# Fitting a minibinder to NusB, change by change

NusB is a bacterial transcription antitermination protein, and the version here comes from Gammaproteobacteria. The site is a mostly helical surface with adjoining loops, where hydrophobic side chains mix with polar and charged ones.

The target sequence: MSDAHQGTGASAAAANRTTGKGERKVGPGGGRKGPRKPSRARQKRLSRERAVQALYQWDLSAGQASSIRQEILDTQEFSKADVGFFELLFNGVSHDPDSVDAELQRALDRPIAELDPIERAVLRLAAYELATQLDTPARVIINEGVEITRRFGADNGHRYVNGVLDKLARYLRPLEMKPR

The starting binder, a helical design of 75 residues: DDDDDDVRIFRAQLKIMLRFFKPFMSKEDYEKFLEELEELDNLEELFEFYAQLKEYFEEAFEEAFRRDDDDDDDD

Every structure and binding effect described here is computed, and none has been measured. Each variant is made from the running best and compared with it. All changes are in the binder.

## 1. Q13R

Is it true that Q13R would impair recognition of the target? Yes, predicted recognition falls sharply.

Gln13, in the binder's first helix, rests against the target's Arg173 and Pro174. With arginine there, no reliable bound arrangement emerges. A long, positive side chain beside Arg173 may bring repulsion or crowding, though there are no trustworthy contacts to check this against. Gln13 stays.

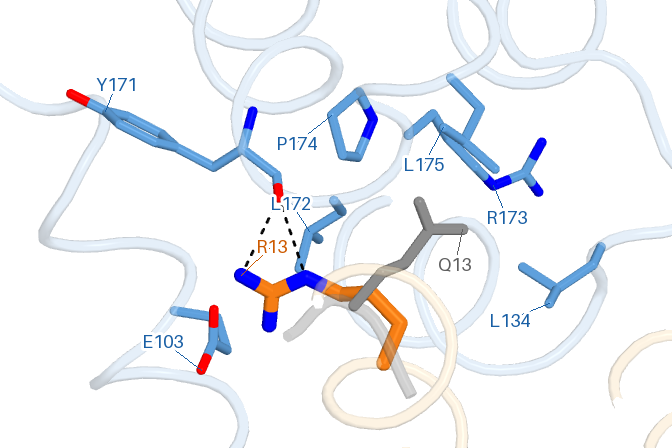
Q13R near the target's Leu172, Arg173 and Pro174, with the old side chain in gray, the new one in orange and target residues in blue. These views use one predicted model apiece and draw its polar contacts as dashes; the discussion ignores those that don't recur across predictions.

## 2. I9L

Before I9L goes on an order sheet, does it hurt binding? No, it is predicted to help.

Both isoleucine and leucine at this first-helix position lie against the target's Pro174 and Leu175, so the contacts alone don't explain the gain. Leucine generally suits helices better and may fit this hydrophobic patch more comfortably. I9L enters the running best.

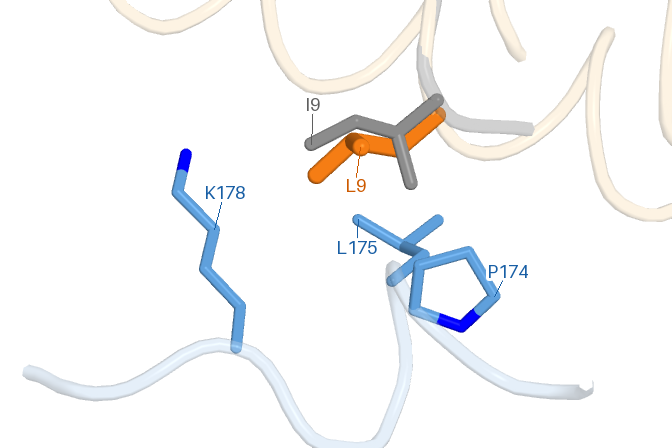
I9L with the target's Pro174, Leu175 and Lys178.

## 3. D6E, L9F and Y50H

How do D6E, L9F and Y50H together change binding? They leave predicted binding about as it is.

In the first helix, Glu6 keeps the aspartate's contact with target Leu175 and salt bridge to Lys178, while Phe9 still meets Pro174 and Leu175. In the third helix, His50 touches target Leu134 but gives up the tyrosine's hydrogen bonds to Leu134 and Asp135. Binder Phe20 also loses target Ser99. Gains could be masking losses, and none of these changes is kept.

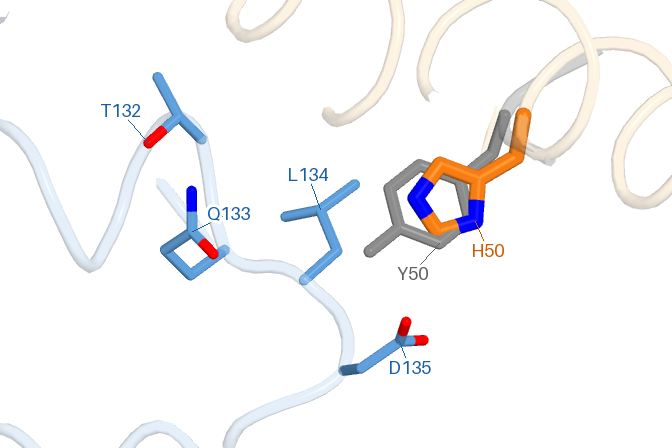
Y50H with the target's Thr132, Gln133, Leu134 and Asp135.

## 4. D68E

Would D68E impair recognition? No, predicted recognition holds steady.

Asp68, in the third helix, has no lasting partner on the target. Glutamate carries the same charge a little farther but only grazes the target's Ser66, apparently too little to matter. The running best is unchanged.

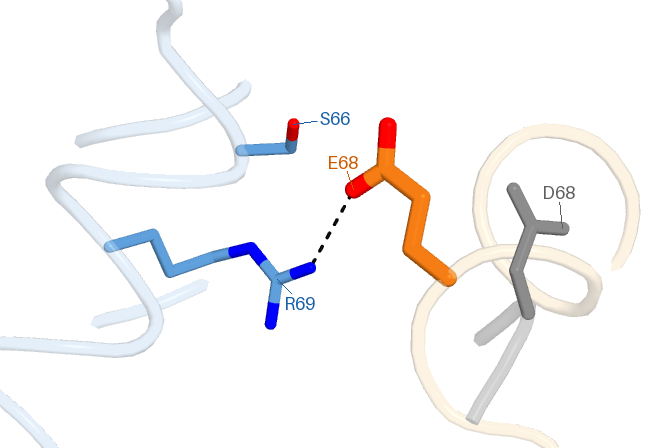
D68E near the target's Ser66 and Arg69, with the old binder laid onto the new pose.

## 5. D5E

If we order D5E, should we expect binding to suffer? No, the prediction is essentially neutral.

Near the start of the first helix, either acid merely brushes the target's Lys178. The charges are complementary, but the extra length produces no salt bridge. This variant is set aside.

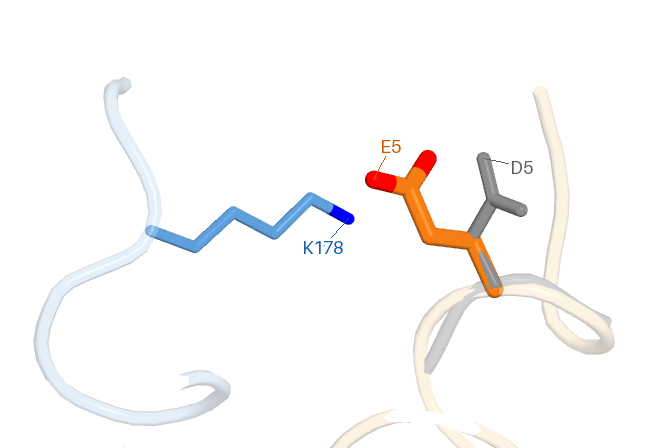
D5E near the target's Lys178, with the old binder laid onto the new pose.

## 6. F65I

What does F65I do to binding? It boosts predicted binding.

Phe65, in the third helix, leans on the target's Asn91 and His95, whereas isoleucine keeps only Asn91. The first helix adjusts too: Gln13 gains contact with target Leu172, Ile16 with Glu103 and Met17 with Thr132, although Gln13 loses a hydrogen bond to the Leu175 backbone. A smaller side chain may let the whole binder settle better. F65I is carried forward.

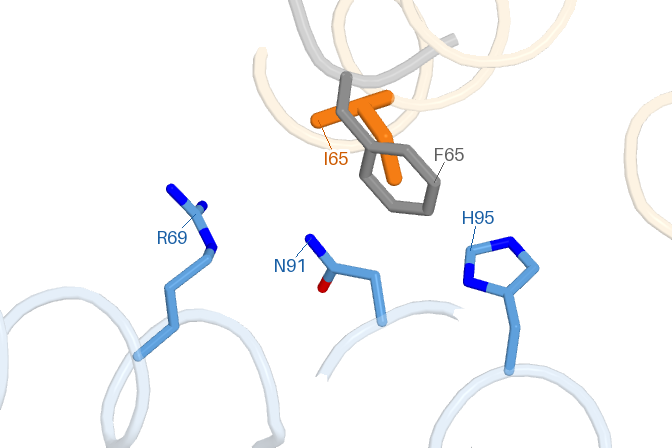
F65I with the target's Arg69, Asn91 and His95.

## 7. F47Y

True or false: F47Y would impair recognition? False, modelled recognition stays about level.

Phe47, in the third helix, makes no consistent contact, and tyrosine only skims the target's Leu175. Binder Gln13 regains its hydrogen bond to the Leu175 backbone and Tyr50 picks up target Asp135, with no net benefit. Phe47 remains.

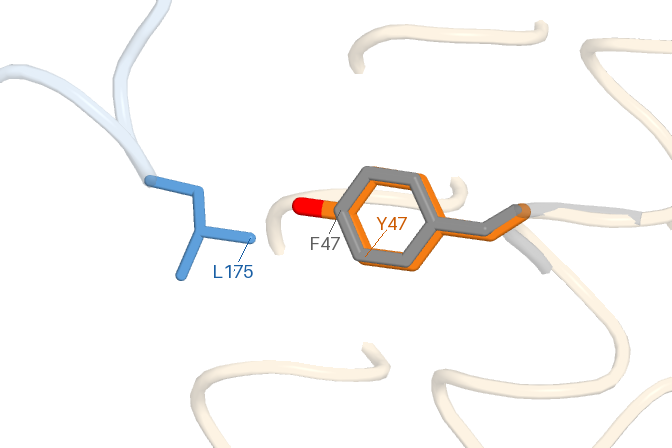
F47Y beside the target's Leu175.

## 8. M17I, F20M and F57M

Before ordering M17I, F20M and F57M together, should we worry about binding? Yes, it is predicted to suffer badly.

In the first helix, Met17 reaches the target's Ala131, Thr132 and Leu134, but the shorter isoleucine holds only Leu134. Phe20 spreads across target Ser99, Val100, Glu103, Tyr128, Ala131 and Thr132, and methionine lets go of Ser99 and Tyr128. In the third helix, Met57 loses the phenylalanine's hold on target Leu88. Binder Gln13 and Phe61 shed contacts as well.

All the replacements are hydrophobic, which suggests that shape and reach matter, though no single change can be blamed. The variant is dropped.

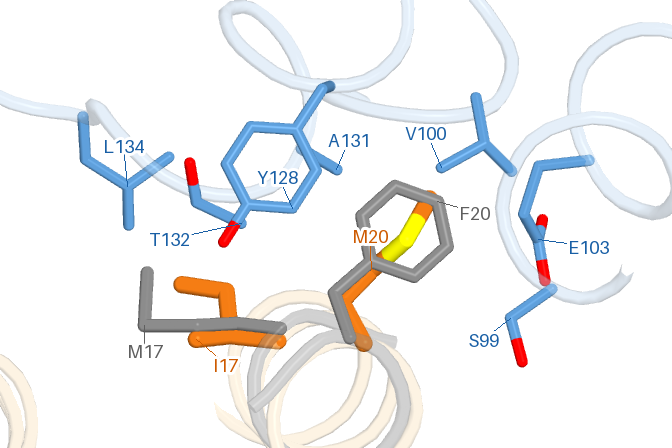
F20M and M17I with target residues including Val100, Tyr128, Thr132 and Leu134.

## 9. F21Y

What effect does F21Y have on binding? Predicted binding stays much the same.

Either ring at this first-helix position sits against the target's Thr132. The added hydroxyl finds no hydrogen bond on the target, and binder Met17 slips away from target Leu134. The running best keeps Phe21.

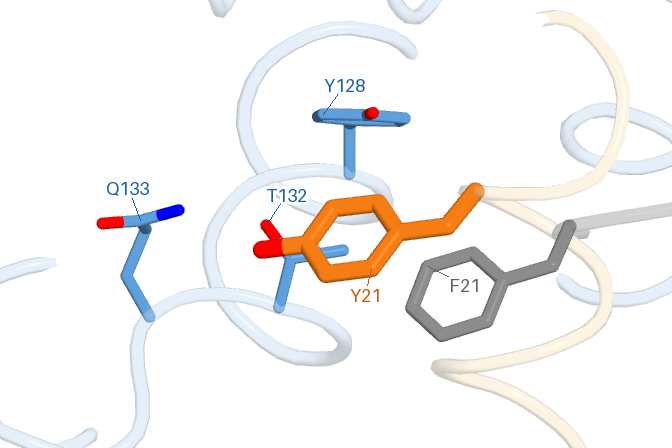
F21Y with the target's Tyr128, Thr132 and Gln133.

## 10. Q13M, I16T and Y50F

Is it fair to say that Q13M, I16T and Y50F would impair recognition? Yes, the prediction is plainly worse.

Met13 keeps the glutamine's contacts with target Leu134 and Pro174 but trades Leu172 for Arg173 and Leu175. Ile16 lies against target Glu103 and Leu172, while the smaller, polar threonine only grazes Ala131 and Leu172. Phe50 touches target Leu134 and Asp135 but lacks the hydroxyl that bonded to the Leu134 backbone. Binder Met17 also loses target Thr132.

Thinner packing around Leu172 is a plausible cause, but the changes aren't separated. None is kept.

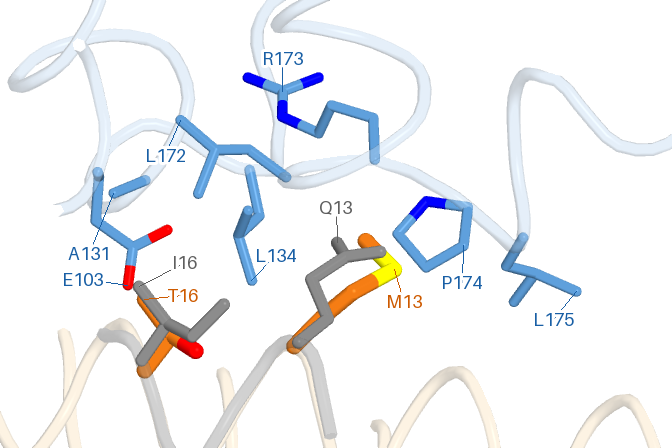
Q13M and I16T with target residues including Glu103, Leu134, Leu172 and Pro174.

## 11. F61V

Would putting F61V on the order sheet hurt binding? Yes, predicted binding suffers.

From the third helix, Phe61 covers the target's Glu87, Leu88 and Asn91. Valine makes only glancing contact with Glu87 and Leu88, probably because it is too short to span that surface. Binder Gln13 and Met17 lose target Leu172 and Leu134, respectively, and new contacts, including a salt bridge from binder Asp68 to target Arg69, don't compensate. Phe61 stays.

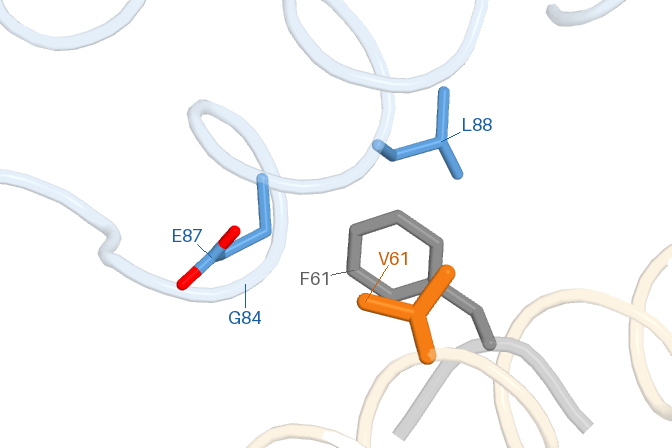
F61V near the target's Gly84, Glu87 and Leu88, with the old binder laid onto the new pose.

## 12. D5E, D68E and D69N

Briefly, how do D5E, D68E and D69N affect binding? They strengthen it in the model.

Position 5 stays clear of the target with either acid. In the running best, Asp68 now hydrogen-bonds to the target's His95, and glutamate keeps that bond while also nestling against the histidine. Next door, Asn69 gives up the aspartate's salt bridge to target Arg69 and hardly meets it.

The closer fit at His95 may help, but credit belongs to the set: D5E and D68E were each neutral before F65I arrived, and D69N has no test of its own. All three are carried forward.

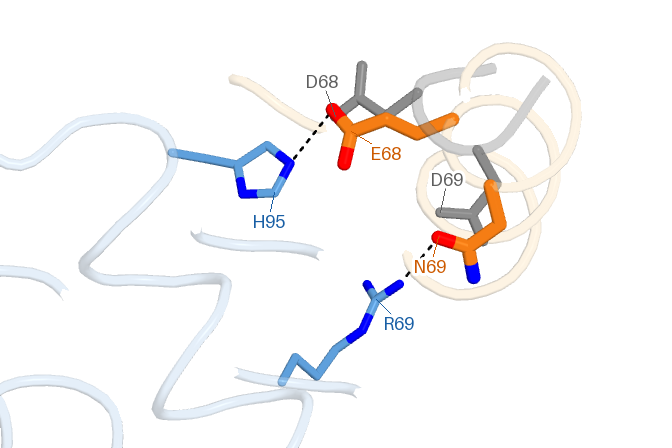
D68E and D69N with the target's Arg69 and His95.

## 13. P23S

Does the claim that P23S impairs recognition hold up? It does, with a large predicted loss.

Pro23 sits in the loop after the first helix, against the target's Asp96. Serine keeps that contact, but binder Phe24 loses target Asn91 and Met17 loses Leu134, while Tyr50 gains contacts at Leu134 and Asp135. Proline restricts the backbone, so it may hold the loop in a shape that positions its neighbors. Pro23 is retained.

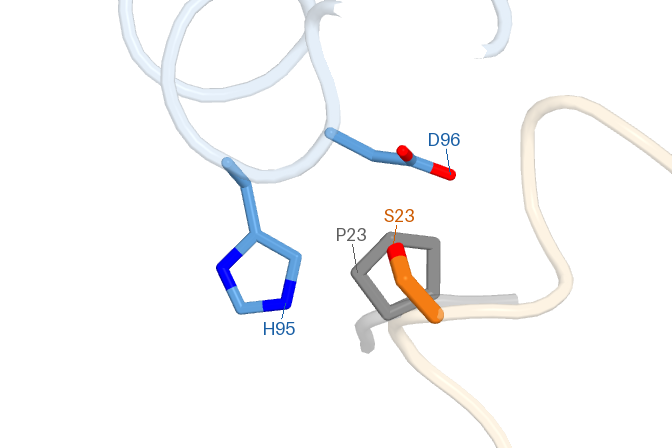
P23S with the target's His95 and Asp96.

## 14. D1S

Before D1S is ordered, is there a cost to binding? No, the computed effect is essentially neutral.

Neither aspartate nor serine at the binder's N-terminus engages the target, so removing this charge seems to matter little. The running best stands.

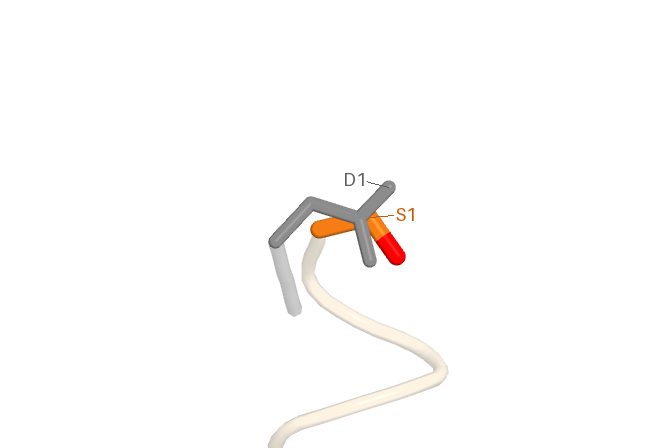
D1S, with no target residue close enough to be drawn.

## 15. F20L, P23S and E39G

What do F20L, P23S and E39G together do to binding? They erode predicted binding.

Leu20 keeps much of the phenylalanine's footprint but misses the target's Val100 and Glu103. Ser23 still touches target Asp96, and its backbone now hydrogen-bonds to His95. Position 39, in the second helix, is away from the target before and after. Binder Phe24 again loses target Asn91, Gln13 loses Leu172, and Glu68 loses its hydrogen bond to His95.

P23S alone fared worse than this combination, so the loss can't be pinned on Leu20 or Gly39. The variant is discarded.

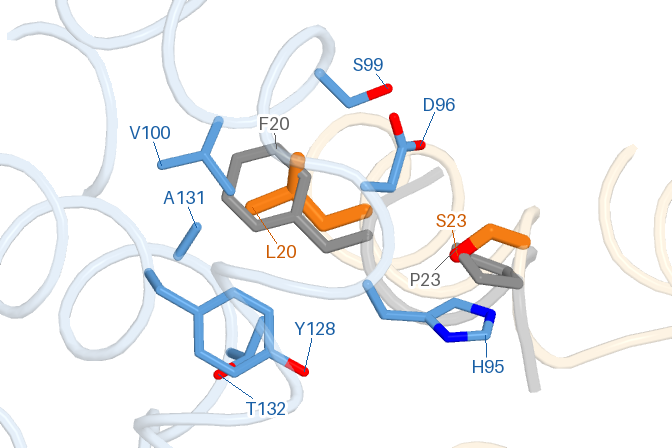
F20L and P23S with target residues including His95, Asp96, Val100 and Tyr128.

## What NusB wants from a binder

The overall best is variant 12, which carries D5E, I9L, F65I, D68E and D69N. It is predicted to bind far better than the start, with a confidently modelled interface.

Its sequence: DDDDEDVRLFRAQLKIMLRFFKPFMSKEDYEKFLEELEELDNLEELFEFYAQLKEYFEEAFEEAIRRENDDDDDD

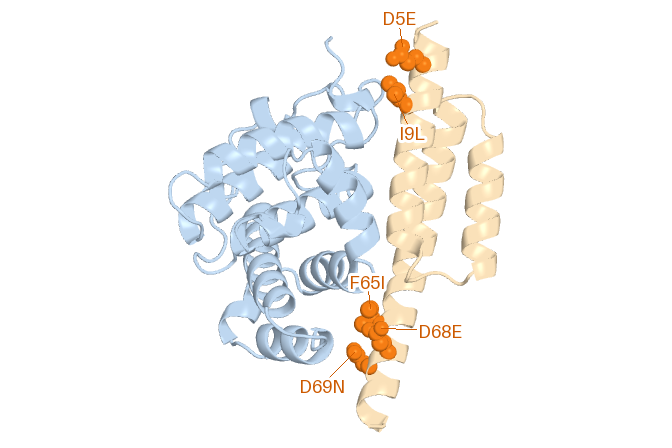
The final complex, with the target in pale blue, the binder in pale orange and side chains that differ from the start as orange spheres.

Along the first helix, the predictions favor Leu9 against the target's Pro174 and neutral Gln13 beside Leu172. Hydrophobic Phe10, Ile16, Met17 and Phe20 cover the surface from target Val100 through Thr132 and Leu134 to Leu175. Phe20 has the broadest footprint, though these four were never changed alone. The following loop does best with rigid Pro23.

Along the third helix, the models favor a large ring at 61, beside Phe57 over target Leu88, but the smaller isoleucine at 65. Glu68 against target His95 comes as part of a favorable set. Salt bridges join binder Asp6, Arg19 and Lys54 to target Lys178, Glu103 and Asp135, respectively, although their worth is untested.

The predictions argue against arginine at 13, serine at 23, valine at 61 and reshaping several central hydrophobic residues at once. Conservative swaps at positions that scarcely reach the target offer little on their own.